# Designing a minibinder against FabG

The target was the Actinomycetes 3-oxoacyl-[acyl-carrier-protein] reductase FabG: MDLQLKDRVILVTGASTGIGRATAELLAAEGATAVGVSRNPAPGISDPQVDYISADLTARGAGDRIVETILERHGRLDGLVNNLGGPDLRNGFLGITEEQWLDMFDLNFHVARRMSKAALPALLAAGDSAIVHVSSSSAHLGTRLNPDYAAAKLALLSLSKTLAAEFTSKGTRSNVVTPGLTRTAIYEAPGGFGEKVAELHGVEFDEVVEHMSTSVRPQLAKRVSEPEDVARVIAYLISPLASQVTGAEWVVDSGVLMQV

The starting binder was an 89-residue design with three helices: SEDREYLMEWLFVLVEPLFEALDLMDANGIDDDDLEKEINDAIESIIDVNEIVKDDDVTEDEIDDGIRDLIDFMFQTIEIYEKVNALAS

Backbone model:
């Protein structure tokens, strides 16, 4: 299936790792101009096929500057993937401070809101454009692990429906992709990490990881969605092929869930 | 650094099975105050290390300490699961 992404310019936030990186790389492989935004590392080394911009999207005016840069470099913007976000460690509801709540909403909701506002004039000018917000299955689950993250990710569903209601008839669709539990890249240790563990602790890191997988199964060894599984759905929803899909939530769940 | 980010990812991943161990104790009617305290103390220790290593001003020595602690937490989690599973059988 040809996604018809050639010559389309698509911005992906949180593009240095995980779903964001997989999405940016897939879009570039399908012939789009993928523009990836991340705070660190330096973007040009991560994937030469992706146009990286180094920015802190929580900074004032960052969204406007990113869109301006895209228009200067590429002349258009056809898609926005709001993927920047992530949880932090919490120990239950009562332990979450006011500042932690505000910061979690800023990163996981307000960055997406501001980025959407900054991008919409360019998306509307393109005429056949799309926004995808990456939520989380945590938005639908009761969890003591990250209630602030879950609430922020749920708020994205409301944002998307509002944007779809106002802008679909004007040529910009808005949808949510909701990944299930996604295994992080914890099995892809940085080069030299195992040697550092051996130096610091005297054990073989891979052997400890294998012991964890065996002894704490299924909690760590259960198969969950891979970033590429989610990226394929995002790429479809950004594409012109999804012209009839707006205001939707697409749950991407491999059918194997890790209990929180 | 890449080591710092990888360490933080592991610290986050380790807390989930500890919460699940508490849920397994409840589901199986295990009433062991010492084990419950041990699990909760492990969760708090992991969170404390994460707060240190996520600081933008973290030192390389503090990251190295965090890596040592990660390994200790991994062994501790294994031992906790062995105890919970033994009590549940």
């Amino acid at each position: 299936m040809d996604l018809q992404l050639k010559d389309r310019v698509i911005l992906v936030t949180g593009a240095s790792t995980g779903i964001g990186r997989a999405t940016a790389e897939l879009l570039a492989a399908e012939g789009a101009t993928a523009v990836g935004v991340s705070r660190n590392p330096a973007p040009g080394i991560s994937d030469p096929q992706v146009d990286y911009i180094s920015a802190d999207l929580t900074a004032r005016g960052a969204g406007d500057r990113i869109v301006e840069t895209i228009l200067e470099r590429h002349g258009r913007l056809d898609g926005l993937v709001n993927n920047l976000g992530g949880p932090d460690l919490r120990n239950g509801f009562l332990g979450i401070t006011e500042e932690q709540w505000l910061d979690m909403f800023d990163l996981n909701f307000h960055v997406a809101r501001r980025m959407s506002k900054a991008a919409l004039p360019a998306l509307l000018a393109a005429g056949d454009s799309a926004i995808v917000h990456v939520s989380s299955s945590s938005a639908h689950l009761g969890t003591r692990l990250n209630p602030d993250y879950a609430a922020a990710k749920l708020a994205l569903l409301s944002l998307s429906k509002t944007l779809a209601a106002e802008f679909t008839s004007k040529g910009t669709r808005s949808n949510v992709v909701t990944p299930g539990l996604t295994r992080t890249a914890i099995y892809e240790a940085p080069g030299g990490f195992g040697e550092k563990v051996a130096e610091l602790h005297g054990v073989e890191f891979d052997e400890v990881v294998e012991h964890m997988s065996t002894s704490v199964r299924p909690q760590l060894a259960k198969r969950v969605s891979e970033p590429e599984d989610v990226a394929r759905v995002i790429a479809y929803l950004i594409s012109p092929l999804a012209s009839q899909v707006t205001g939707a939530e697409w749950v991407v769940d491999s059918g194997v869930l890790m209990q929180v | 650094s890449e080591d710092r980010e990888y360490l933080m990812e592991w610290l986050f991943v380790l807390v989930e099975p500890l919460f699940e161990a508490l849920d397994l104790m409840d589901a199986n009617g295990i009433d062991d105050d010492d084990l419950e305290k041990e699990i909760n103390d492990a969760i708090e220790s992991i969170i404390d290390v994460n707060e240190i290593v996520k600081d933008d001003d973290v030192t390389e020595d503090e990251i190295d300490d965090g890596i040592r602690d990660l390994i200790d937490f991994m062994f501790q989690t294994i031992e906790i699961y062995e105890k919970v599973n033994a009590l549940a059988s």

The site had two main regions. One was a largely hydrophobic, helical surface running from about I186 to L220 of the target, covered by the binder's helices 1 and 3. The other was formed by the target loops carrying P87 to N91 and R144 and L145, which met helices 1 and 2. Every residue cited with a number of 87 or higher belongs to the target, and the rest belong to the binder.

All structures and outcomes here came from a prediction model, and real binding may differ. Each variant was made from, and compared with, the best design up to that point, called the baseline.

1. Y6K/F19E weakened the modelled interaction. The binder's Y6, in helix 1, had nestled among target A185, I186, A189, P190, F193 and F205 and formed a hydrogen bond to the I186 backbone. Lysine reached only I186 and F193. Farther along the helix, E19 made a salt bridge with target R144, but the ring that had lain against that arginine was gone, as were the backbone hydrogen bond to it and its bridge with binder D23. Trading aromatic surface for charge probably cost more than the new ion pair returned, although the two replacements could not be judged separately.

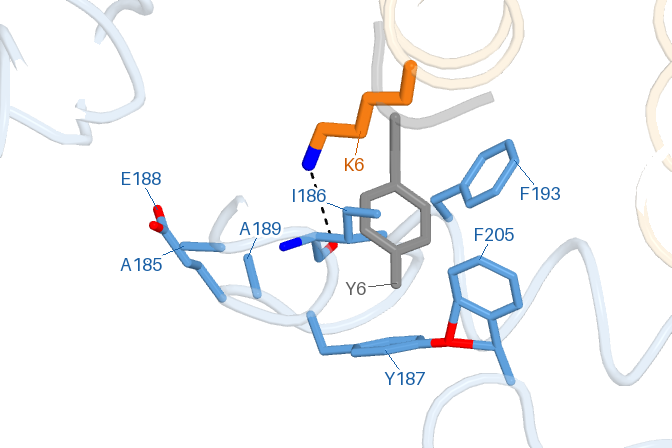
Y6K, with the old side chain in gray, the new one in orange and target residues including I186, A189, F193 and F205 in blue. Each close-up shows one of several predicted models, with close polar atoms joined by dashes; a bond that most other predictions lack is treated as absent in the text.

2. L24I/D64S left the modelled interaction about the same. Position 24 made no lasting contact with the target in either form. In helix 3, S64 stayed against target L200 but gave up the aspartate's salt bridge with K196, while a bridge appeared between binder E16 and target R217. The K196 pair seemed dispensable, or at least easily compensated. The baseline was kept.

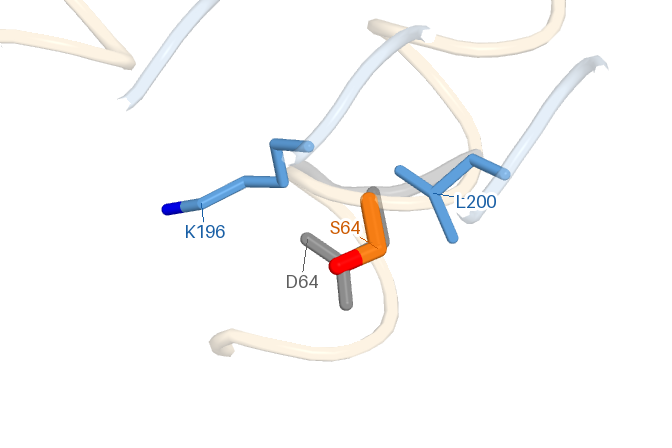
D64S beside target K196 and L200.

3. With E20D/E60Q there was no appreciable predicted change. Shortening the acid at binder position 20 removed its hydrogen bond to target Q219, and position 60 only grazed K196 whether charged or neutral. Binder V13 and P17 picked up contacts with target R217. The Q219 bond probably contributed little, as is common when water competes for a polar contact. Neither replacement was carried forward.

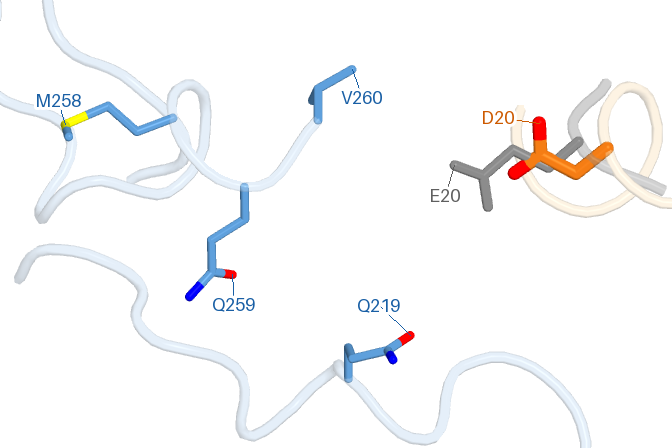
E20D with target Q219 and M258 to V260.

4. F12A/P17I was also neutral in the prediction. The binder's F12 had covered target P87, D88 and L89, whereas alanine merely brushed L89. I17 kept the proline's contact with V216 and exchanged L220 for R217. Either the phenyl ring mattered less than its footprint suggested, or removing a proline from helix 1 offset its loss. The baseline did not change.

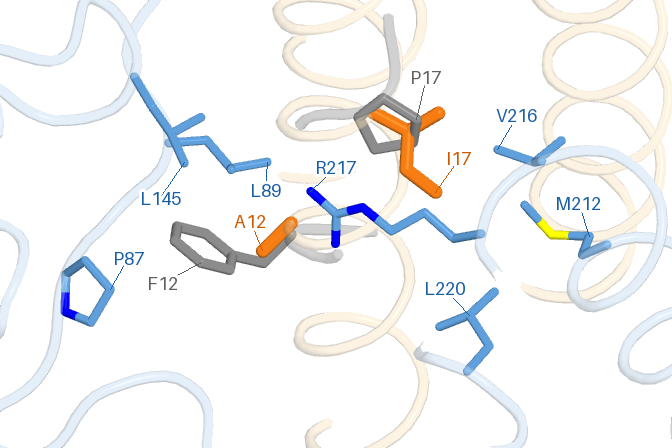
P17I and F12A, with target residues including P87, L89, V216, R217 and L220.

5. V15H/E44A produced a predicted gain and became the baseline. In helix 1, H15 retained the valine's contacts with target L89 and L145 and added a hydrogen bond to the backbone of R90. An imidazole suits such a spot, since it can lie against leucines while offering a polar edge to an exposed main chain. Binder I47 now touched R90 as well. Position 44 remained at the fringe of target N91, so the histidine was the likelier source of the gain, though it was not tested alone.

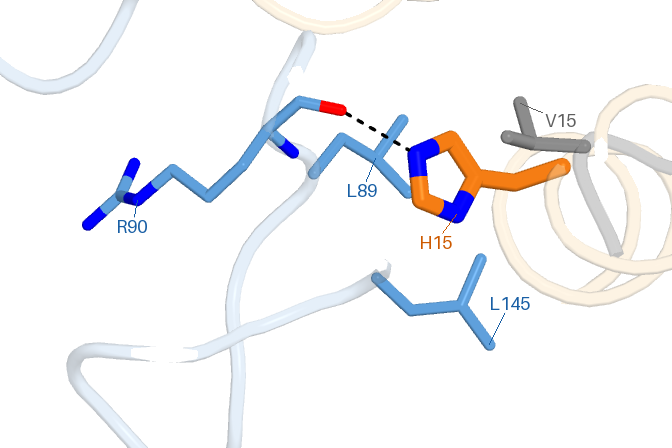
V15H among target L89, R90 and L145.

6. E2I/D3Y made little difference to the modelled interaction. At the binder's N-terminus, Y3 spread over target P190, G192, F193 and K196 and formed hydrogen bonds to the backbone of G191 and G192. In exchange, the salt bridge from D3 to K196 disappeared, and I2 sat more loosely against P190 than the glutamate had. Helix 3 also lost contacts with K196 and M212. These changes may have cancelled out, and the variant was set aside.

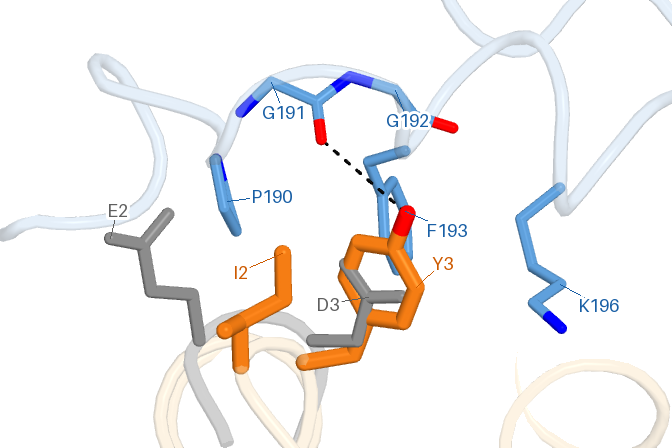
D3Y and E2I along target P190 to F193 and K196.

7. I71L/D72N/M74Y caused a large predicted loss. All three replacements lay in helix 3, facing the target's helical surface. I71 had fitted among target V197, H201 and F205, but leucine touched only L200, and N72 lost the aspartate's hydrogen bond to H201. Y74 kept V208 and M212 and bonded to H211, yet no longer reached F205 or V209. Even binder Y6 lost its contact with F205 and its bond to I186. This suggested a closely fitted core that tolerated altered branching or a rigid ring poorly, although no single replacement could be blamed.

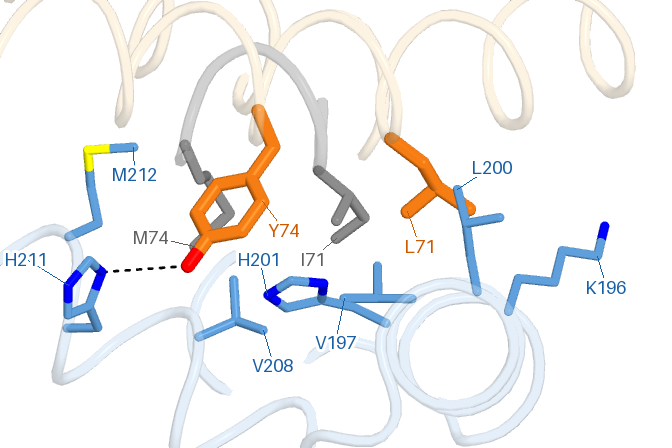
M74Y and I71L, with target residues including V197, L200, H201, V208, H211 and M212.

8. The modelled interaction became weaker with L11M/I47S/N85A. The binder's I47, in helix 2, had rested against target L89, R90 and N91, and serine offered only a hydrogen bond to N91. Position 11 still just skimmed L89, and A85 dropped a marginal contact with S215. The loss of nonpolar cover over the loop was the most plausible cause, though effects of the other replacements on the binder's own fold could not be excluded.

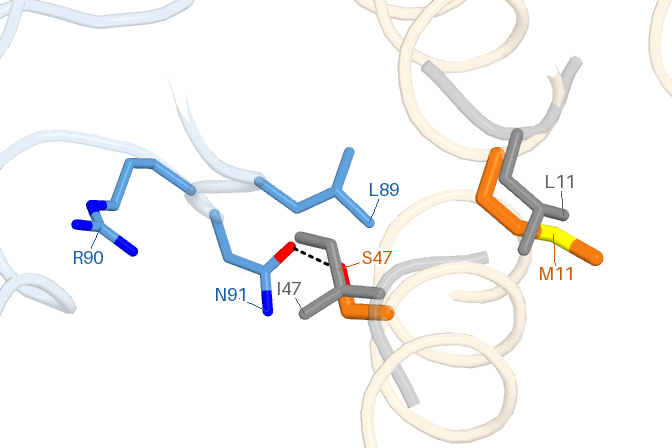
I47S and L11M near target L89, R90 and N91.

9. P17L/V84I strengthened the modelled interaction, and both replacements were carried forward. The direct contacts explained little: L17 touched target V216 as proline had, and position 84 stayed clear of the target. Elsewhere, binder E82 gained hydrogen bonds to target H211 and S215. Leucine may have steadied helix 1 by restoring the backbone amide hydrogen that proline lacks. However, isoleucine had also removed that proline in variant 4, alongside F12A, without benefit, so leucine's greater helix preference or the accompanying replacements may have mattered.

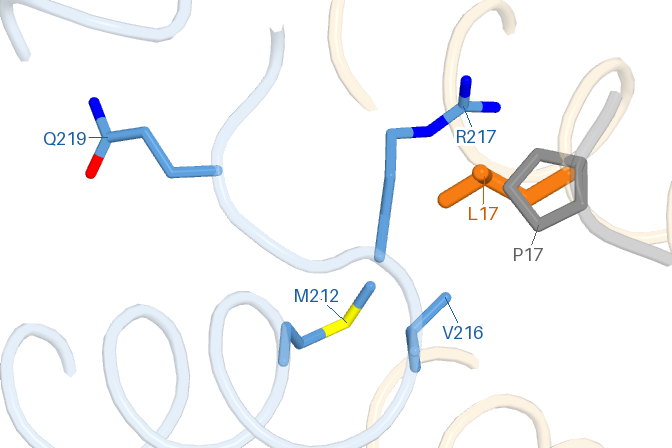
P17L with target M212, V216, R217 and Q219.

10. H15V/A44E, which reversed variant 5 on the new baseline, gave a predicted loss. V15 still touched target L89 and L145 but could not form the hydrogen bond to the R90 backbone. Binder I47 withdrew from R90, F19 from N91, and D26 lost a salt bridge with R144. Position 44 was again peripheral. The pair H15 and A44 had thus been favored in two backgrounds and stayed in the baseline, with the histidine plausibly holding the target loop against its neighbors.

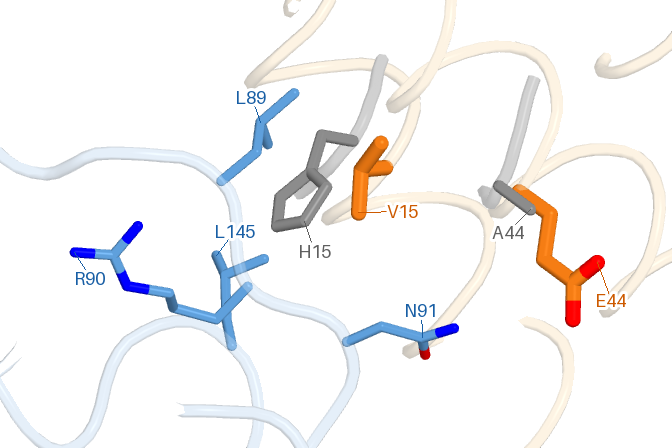
H15V and A44E near target L89, R90, N91 and L145.

11. For F19L/L22M, the modelled interaction got weaker. The binder's F19 had spanned target N91, R144 and L145. Leucine kept only L145 as a packing partner, though it made a backbone hydrogen bond to R144. M22 hardly reached R144, much like the leucine before it, and the contacts of binder D26 with R144 and I47 with R90 were lost. Together with variant 1, this suggested that position 19 needed a broad, flat ring to bridge the two loops, although neither variant changed it alone.

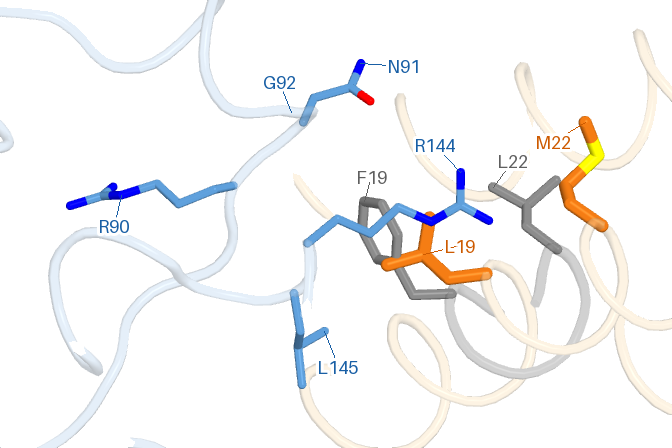
F19L and L22M with target R90 to G92, R144 and L145.

12. A predicted loss followed E16M/R68M/M74A. The new methionines extended their reach, M16 adding target L181 to L145 and M68 adding H201 to L200. But binder M74 had filled the space among target F205, V208, V209 and M212, and alanine made only glancing contact with V208 and M212. An underfilled hydrophobic pocket probably outweighed the added contacts, though the removal of two charges may also have contributed. As in variant 7, the design that kept M74 fared better.

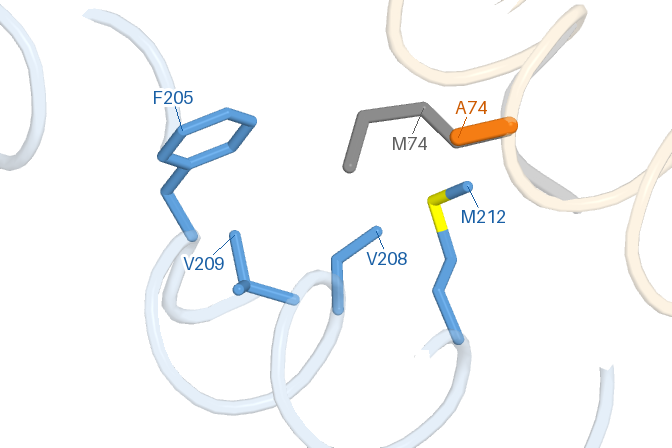
A close-up of M74A facing target F205, V208, V209 and M212.

13. E2I/D3Y/F12Q gave a predicted gain and became the baseline. Binder Y3 again lay across target P190, G192, F193 and K196, with a hydrogen bond to the G192 backbone, while I2 stayed at the margin. Glycines leave their main chain accessible, which suits a flat ring bearing a hydroxyl. Q12 kept the contact with target L89 and let go of P87. Since E2I/D3Y had been neutral in variant 6, the gain might have come from a polar residue at position 12, from the intervening P17L/V84I, or from the combination. The contacts did not settle it.

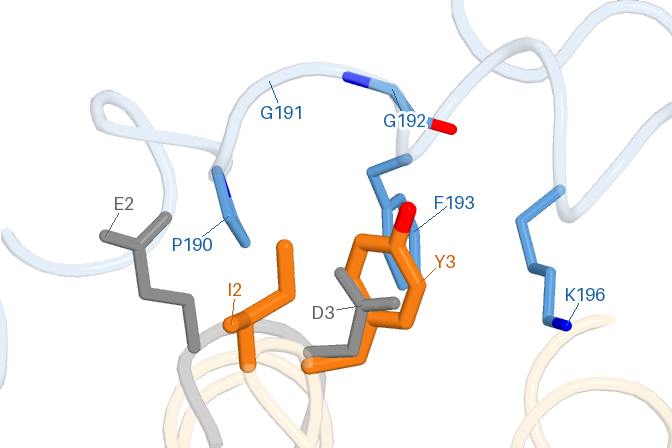
D3Y and E2I against target P190, G191, G192, F193 and K196.

14. D26E/Q76E left the predicted strength essentially unchanged. The longer acid at binder position 26 preserved the salt bridge with target R144, and position 76 remained outside the interface. A hydrogen bond appeared between binder N50 and target D88 without evident benefit. The flexible arginine seemed to accept either carboxylate, and the baseline was retained.

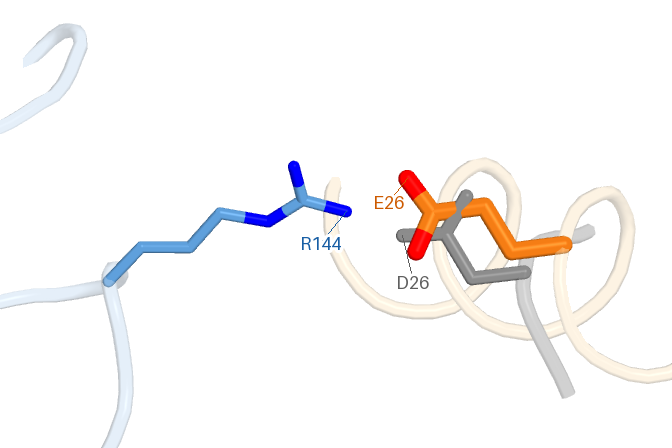
D26E next to target R144.

15. L22W/I67V brought neither a predicted gain nor a loss. Binder W22 settled against target R144, which leucine had hardly reached. In helix 3, V67 kept F193 and L200 and added V197, while binder R68 lost its hydrogen bond to the L200 backbone. Unless the effects cancelled, a second ring beside R144 added little and position 67 tolerated a smaller branched residue. Neither replacement was adopted.

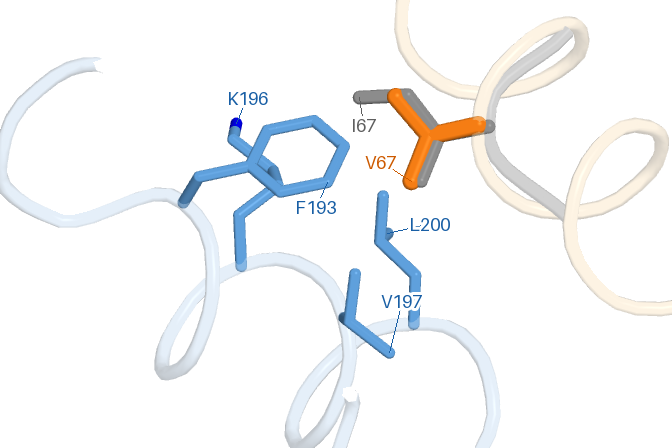
I67V with target F193, K196, V197 and L200.

The best design overall was variant 13, which differed from the start by E2I/D3Y/F12Q/V15H/P17L/E44A/V84I. It showed a large predicted gain over the starting binder, and its interface was modelled with confidence.

Its sequence was: SIYREYLMEWLQVLHELLFEALDLMDANGIDDDDLEKEINDAIASIIDVNEIVKDDDVTEDEIDDGIRDLIDFMFQTIEIYEKINALAS

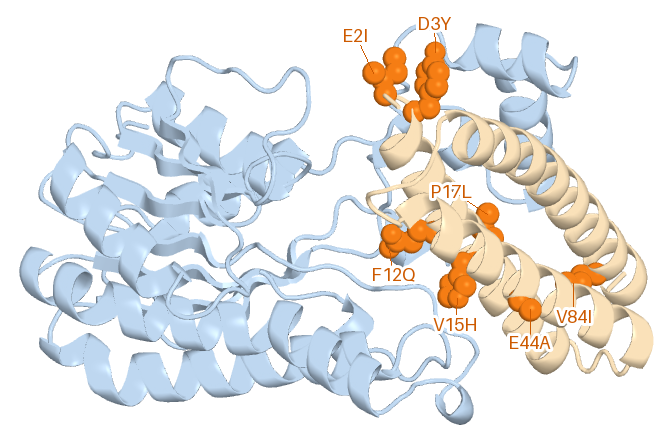
The final complex, with the target in pale blue, the binder in pale orange and the side chains that differ from the start as orange spheres.

On the target's helical surface, the predictions favored a close hydrophobic fit. That meant a tyrosine at binder position 6 against I186 and F193, an isoleucine at 71 among V197, H201 and F205, and a flexible methionine at 74 between F205 and M212, with D72 bonding to H201. W10, F75 and I78 completed this surface but were never varied. On the target's loops, the predictions favored a histidine at 15 reaching the R90 backbone, an aromatic ring at 19 against R144 and L145, and a nonpolar residue at 47 over L89. L17 with I84, and Y3 with I2 and Q12, were favored as groups, with less certain individual roles.

The predictions argued against shrinking or reshaping the side chains at 71 and 74, putting charges in place of the rings at 6 and 19, and trading nonpolar cover for a small polar residue at 47. Polar contacts with target K196 and Q219 appeared negotiable, and added contacts alone did not ensure a predicted gain.